Mutating a nanobody against the sulfurtransferase subunit TusB

The target, TusB from Gammaproteobacteria: MTTLYLLNRRHTAGQLTDLLAAGDTVVLCGDAVQCWQQHWPRQVSVHVLSEDALARNLTAPATQAGIDYPELVQLCGSHARVIAW

The starting nanobody (VHH): DVQLQESGGGSVQAGGSLTLSCTASGLVSNILIMGWYRQAPGKERELIATIILEDMIYYKDSVQGRFIITRDNTGDNTKSTVTLQMNRLKPEDTAVYYCNTVRSDNGKQTWGQGTRVTVSS

Residues are numbered sequentially along each chain, not by an antibody scheme. All structures and binding outcomes here were computed, and none was measured.

The site on TusB was largely hydrophobic. It included a helical face bearing Y69, P70, L72, V73, C76 and G77, a loop bearing A80, and strand residues including L6, C29, V82 and A84. In the starting model, the binder's CDR1 residues L32 and I33 lay over target V73, C76 and V82. From CDR2, binder I52, M56 and Y58 surrounded target Y69, while binder L53 reached target A84. Binder L47, in the framework, met target P70. In CDR3, binder S104 and N106 made main-chain hydrogen bonds to target V82 and A80, respectively.

Every mutation was made in the binder. Each variant was compared with the parent sequence, meaning the best design up to that point.

1. Against the target, Y58->K made for a far worse predicted binder. The CDR2 tyrosine had rested against target Y69 and P70, whereas the lysine variant could not be placed with confidence. A flexible, charged chain was probably a poor substitute for a flat ring on this surface. The parent sequence was kept.

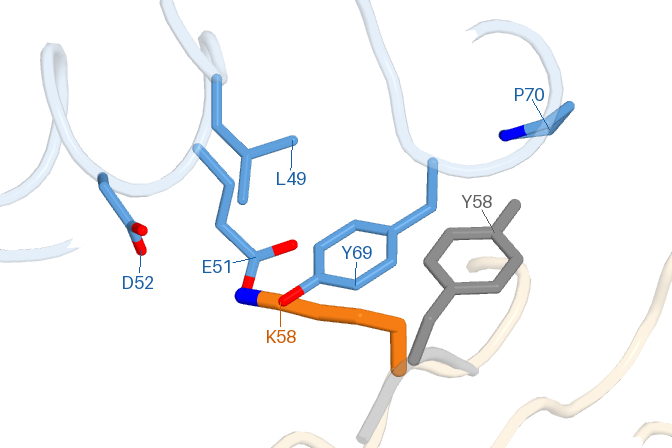
Y58->K laid onto the earlier design's pose near target E51, Y69 and P70, with the old side chain gray, the new one orange and target residues blue. These views use one predicted model apiece and draw its polar contacts as dashes; the text follows the consensus of the predictions, so the two can differ.

2. Consider N106->S, which tended to leave predicted binding alone. Serine made the same hydrogen bond to target A80 as asparagine had. That bond joined the two backbones, so it plausibly depended little on the side chain. The mutation was not carried forward.

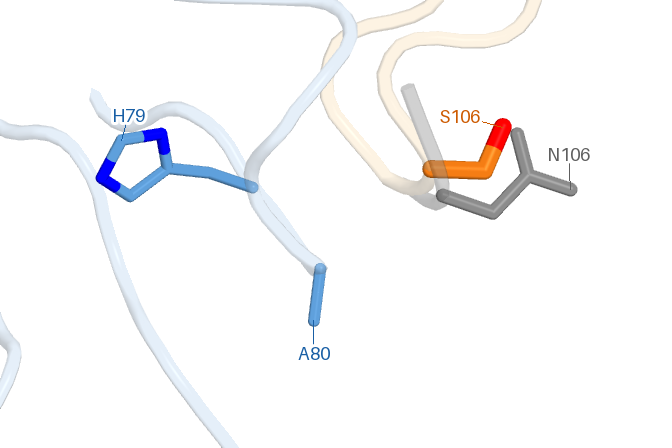
N106->S beside target H79 and A80.

3. When S104->F was made, predicted binding to the target went down. Serine had shared a backbone hydrogen bond with target V82, but no reliable pose emerged with phenylalanine. A large ring may have been hard to accommodate where the main chains came so close. Serine was retained.

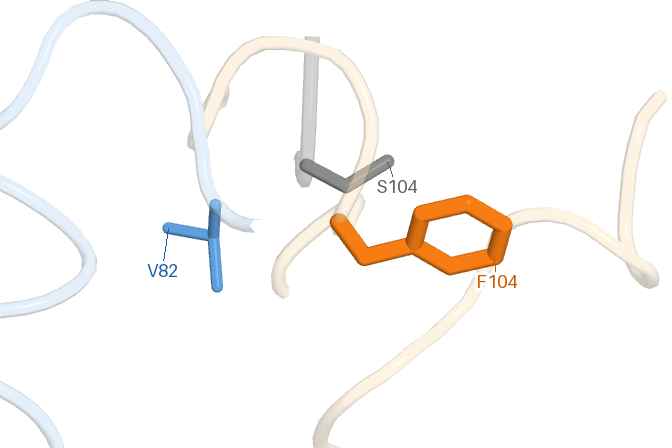
S104->F beside target V82.

4. Predicted binding, given Y58->F, dropped, and the mutation was discarded. The pose became uncertain, although the ring that had covered target Y69 and P70 was still available. Only the hydroxyl had been removed, suggesting that it contributed something, though no specific partner for it was identified.

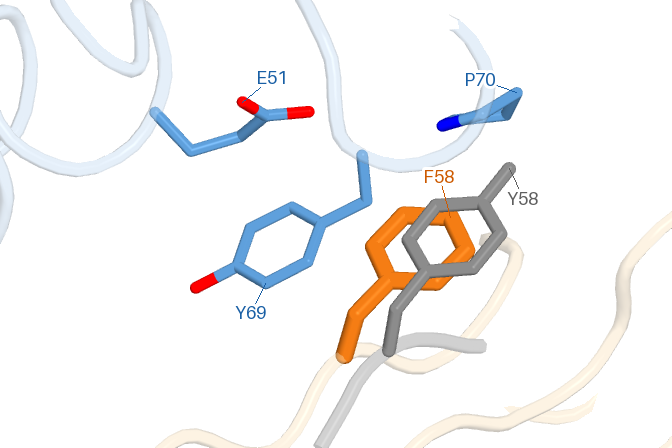
Y58->F with target E51, Y69 and P70.

5. What S104->K did was reduce predicted binding. As with phenylalanine, the serine's backbone pairing with target V82 gave way to an uncertain pose. Since an aromatic and a charged residue had both fared poorly, size seemed the likelier common cause. The parent sequence stood.

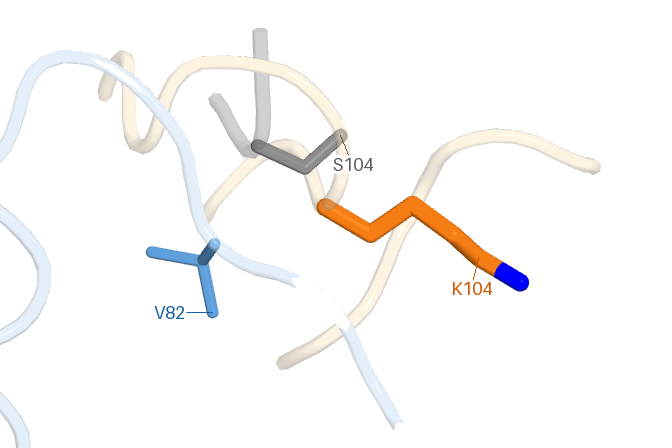
S104->K beside target V82.

6. Against the target, Y58->W made for a better predicted binder. Tryptophan lay against target Y69 and P70, just as tyrosine had. Aromatic faces pack well against both tyrosine and proline rings, and the broader indole may have covered them more fully. Like tyrosine, and unlike phenylalanine, it also carried a polar group. This variant became the parent sequence.

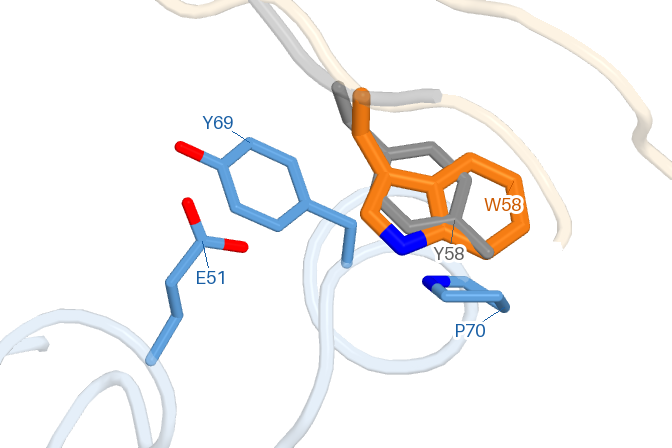
Y58->W with target E51, Y69 and P70.

7. Consider V102->F, which tended to improve predicted binding. The CDR3 valine had only grazed target G77, whereas phenylalanine settled against target C76, G77 and V82. Glycine leaves room on a helix surface, and the ring probably filled that space while covering hydrophobic neighbors. Elsewhere, binder S104 gained packing against target V82, binder L32 lost target C76, and binder N106 lost its hydrogen bond to target A80. The new packing apparently outweighed these losses, and F102 joined W58 in the parent sequence.

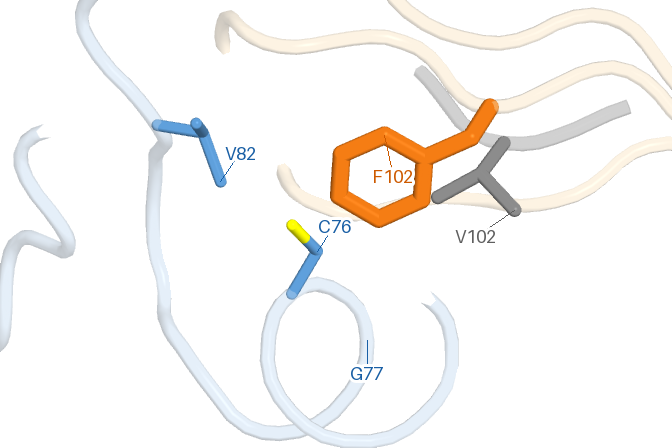
V102->F with target C76, G77 and V82.

8. When L32->I/S104->G was made, predicted binding went up. Isoleucine at 32 stayed against target V82, as leucine had. Glycine at 104 gave up serine's packing against that valine but preserved the backbone hydrogen bond. Removing the side chain may have eased the approach of the main chains, or isoleucine may have fitted better. Neither mutation was tested alone, so neither could be credited. Both were carried forward.

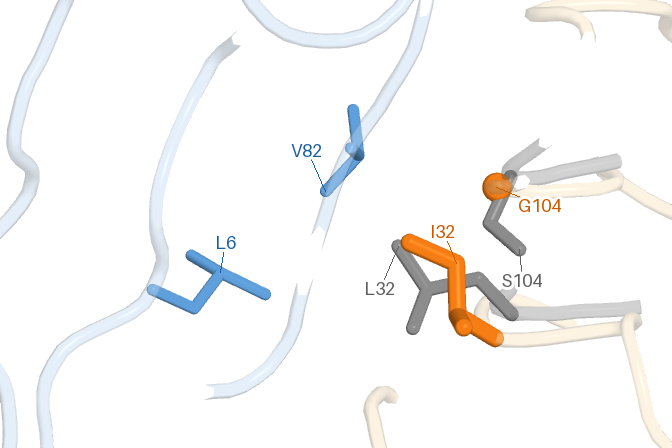
L32->I/S104->G with target L6 and V82.

9. Predicted binding, given D105->E, stayed level. The CDR3 aspartate had made only glancing contact with target A80 and R81, and the longer glutamate also brushed target V82. An acid near an arginine might suggest a salt bridge, but neither residue formed a steady one. The parent sequence was unchanged.

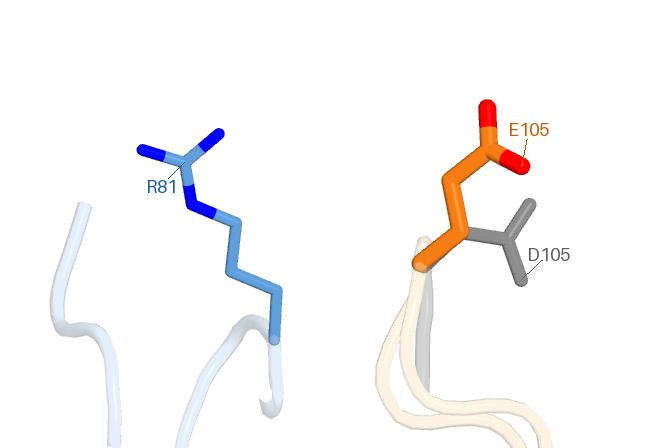
D105->E beside target R81.

10. What R103->D did was leave predicted binding about as it was. Neither residue held a lasting contact with the target. Although this CDR3 position lay between two interface residues, its side chain probably pointed away, which would explain why reversing the charge mattered so little. Arginine was kept.

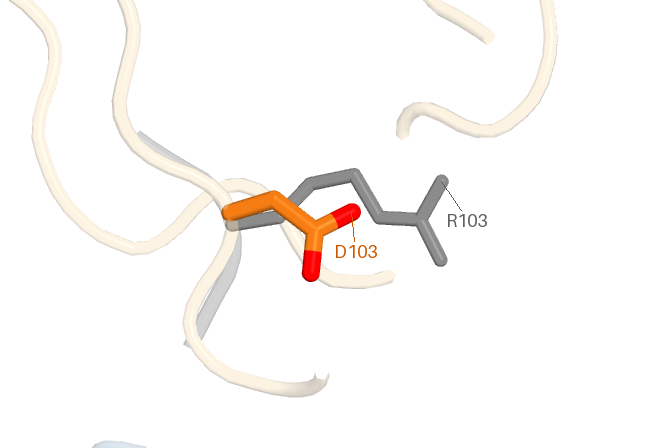
R103->D, with no target residue close enough to be drawn.

11. Against the target, I52->L made for a far worse predicted binder. Both isomers touched target Y69 and L72, so the contacts did not explain the loss. Isoleucine branches closer to the backbone than leucine, and that shape may have mattered for the local fit or for the conformation of CDR2. Isoleucine remained.

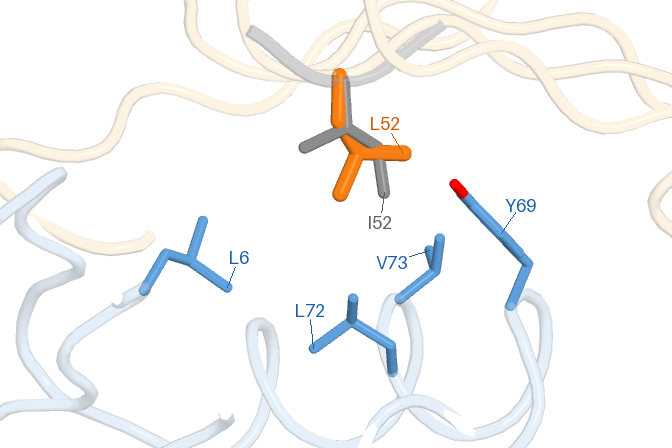
I52->L among target L6, Y69, L72 and V73.

12. Consider D105->E/Q109->N, which tended to leave predicted binding where it was. Glutamate again skimmed target A80, R81 and V82. At 109, glutamine had made no steady contact, and asparagine came only lightly against target G77. Such conservative changes at the rim presumably buried too little surface to matter. Neither was adopted.

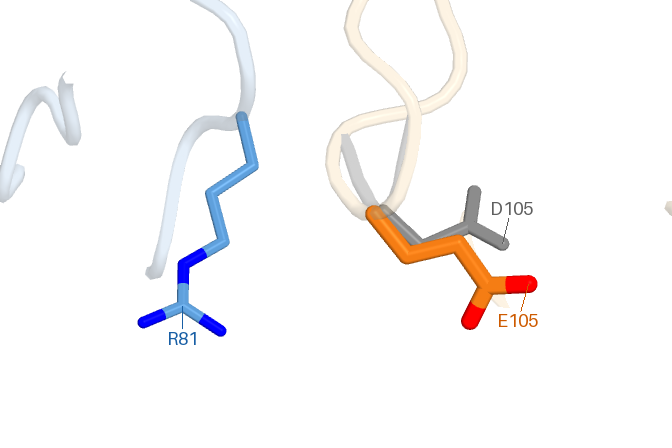
The D105->E mutation of this variant beside target R81.

13. When N106->R was made, predicted binding stayed put. In this parent sequence, asparagine had only a marginal contact with target A80, and arginine had the same. Together with the earlier serine variant, this suggested a position tolerant of polar side chains of very different length and charge. The mutation was set aside.

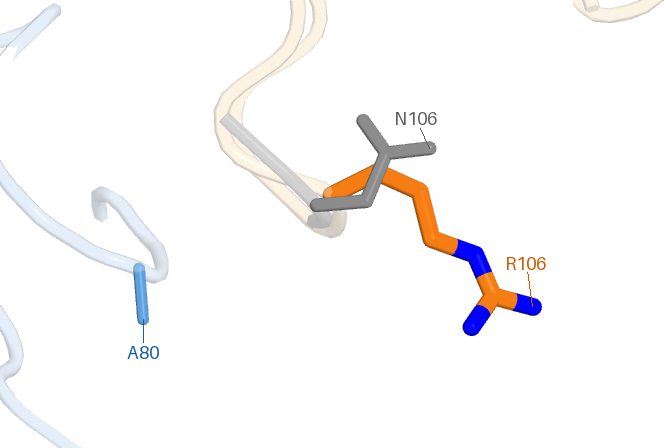
N106->R beside target A80.

14. Predicted binding, given G104->L, dropped sharply. Leucine preserved glycine's backbone hydrogen bond to target V82 and added side-chain contacts with target V82 and I83. More contact therefore did not mean a better design. In keeping with the phenylalanine and lysine results, bulk here may have strained the loop or crowded the paired backbones. Glycine was kept.

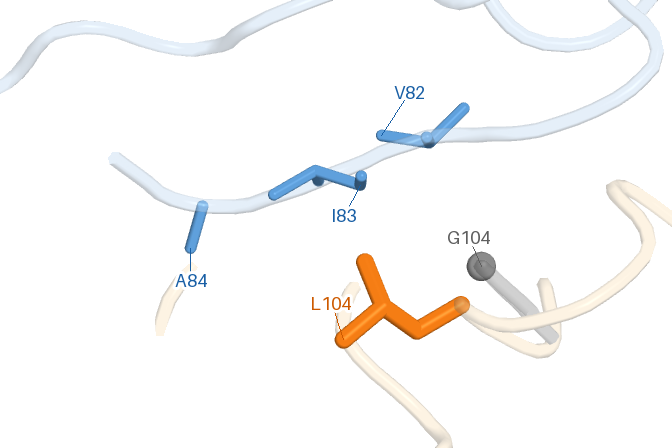
G104->L with target V82, I83 and A84.

15. What I33->L/L53->R did was reduce predicted binding. Leucine at 33 maintained the contact with target C76. At 53, leucine had touched target L6 and A84, but arginine reached only A84, while binder I32 picked up contacts with both. Placing a charge by this hydrophobic patch may have been costly, although the change at 33 could also have been responsible. Both were discarded.

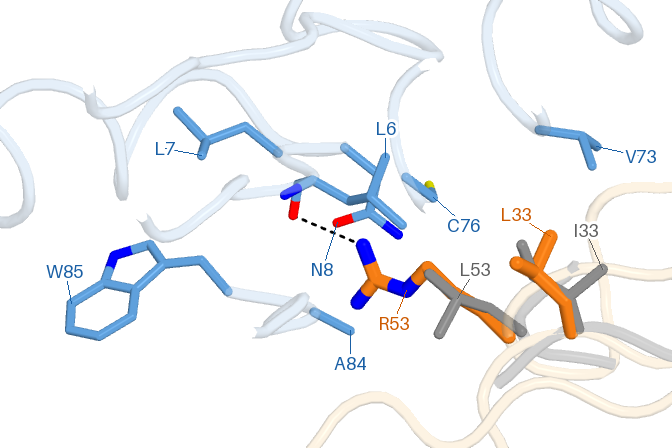
I33->L/L53->R with target L6, N8, V73, C76 and A84.

16. Against the target, W58->I made for a far worse predicted binder. Tryptophan had covered target Y69 and P70, and with isoleucine the model found no dependable placement. Hydrophobicity alone thus seemed insufficient, perhaps because a short, branched chain could not supply a broad, flat face. Tryptophan stayed.

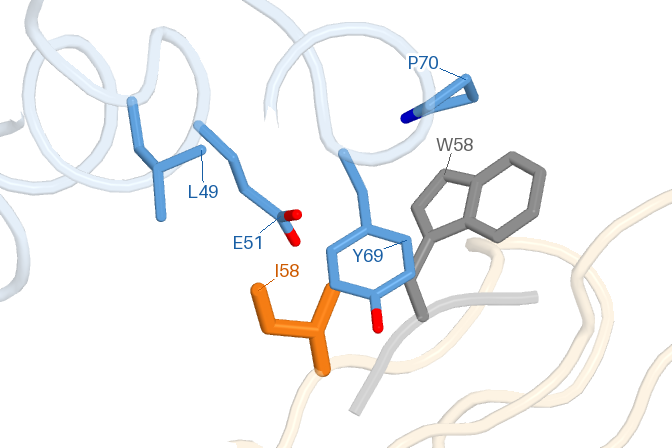
W58->I with target L49, E51, Y69 and P70.

17. Consider I33->Y/M56->F, which tended to worsen predicted binding greatly. Tyrosine at 33 added target V73 to the existing contact with C76. Phenylalanine at 56 kept methionine's partners, target C29 and Y69, and also met target N8 and G30. One or both rigid rings may have overfilled a space suited to an aliphatic chain, but their effects could not be separated. The parent sequence was retained.

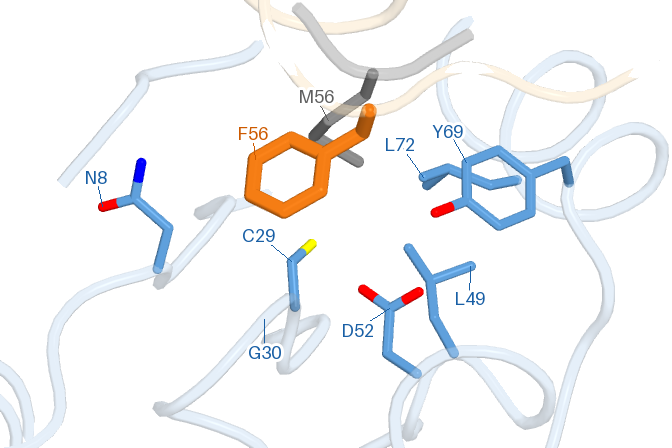
The M56->F mutation of this variant among target N8, C29, G30 and Y69.

18. When W58->Y was made, predicted binding stayed about the same. The restored tyrosine lay against target Y69 and P70, as tryptophan had. The earlier advantage of tryptophan was therefore not evident alongside I32, F102 and G104, and the contacts did not show why. Either ring appeared adequate in this background, and W58 was kept.

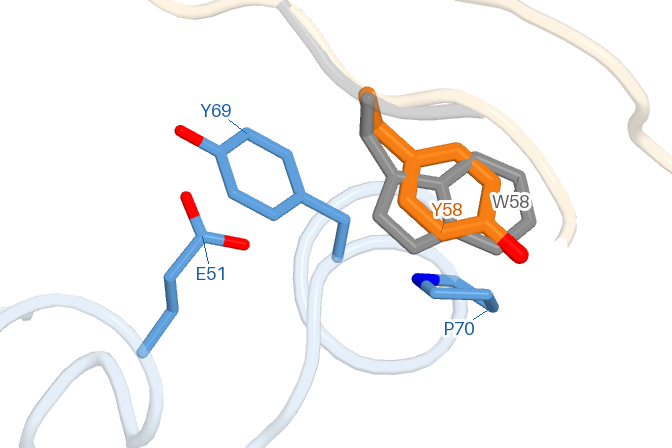
W58->Y with target E51, Y69 and P70.

19. Predicted binding, given I52->F, dropped. Phenylalanine kept isoleucine's contacts with target Y69 and L72 and extended to target V73, but binder L53 lost its contact with target L6. The ring may have displaced its neighbor. Since leucine had also fared poorly, the position seemed sensitive to shape as well as size. The mutation was rejected.

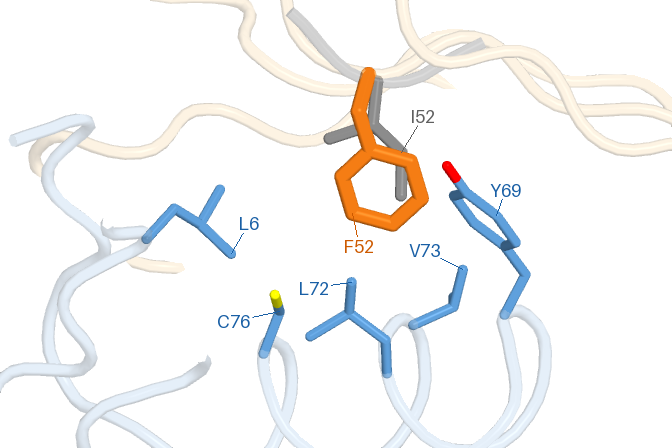
I52->F among target L6, Y69, L72, V73 and C76.

The best design overall was variant 8, which carried L32->I/Y58->W/V102->F/S104->G. It had a confidently modelled interface and was predicted to bind far better than the starting nanobody.

Its sequence: DVQLQESGGGSVQAGGSLTLSCTASGLVSNIIIMGWYRQAPGKERELIATIILEDMIWYKDSVQGRFIITRDNTGDNTKSTVTLQMNRLKPEDTAVYYCNTFRGDNGKQTWGQGTRVTVSS

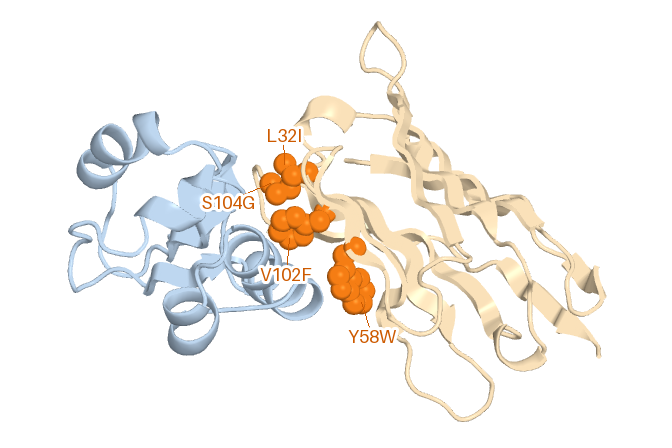
The whole final complex, with the target pale blue, the binder pale orange and the side chains that differ from the start shown as orange spheres.

The predictions favored a binder that covered the hydrophobic face of TusB with closely fitted side chains. Target Y69 and P70 were best served by tryptophan or tyrosine at binder position 58, with binder L47 also against P70. Target Y69 and L72 preferred isoleucine at binder 52, and the patch formed by target C76, G77 and V82 preferred phenylalanine to valine at binder 102. Aliphatic residues completed the surface: binder I32 on target V82, I33 on target C76, L53 on target L6 and A84, and M56 on target C29 and Y69. These were changed only in pairs, so their individual requirements remained less certain.

Along the target's strand and adjoining loop, the models favored backbone pairing, from binder G104 to target V82 and from binder G107 to target A80, with a very small residue at 104. They disfavored bulk at 104, leucine or phenylalanine at 52, and lysine, isoleucine or phenylalanine at 58, as well as the pairs I33->L/L53->R and I33->Y/M56->F. The polar substitutions tried at binder 103, 105, 106 and 109 made little difference. Predicted gains came from side chains that suited the available space, and extra contacts alone did not ensure them.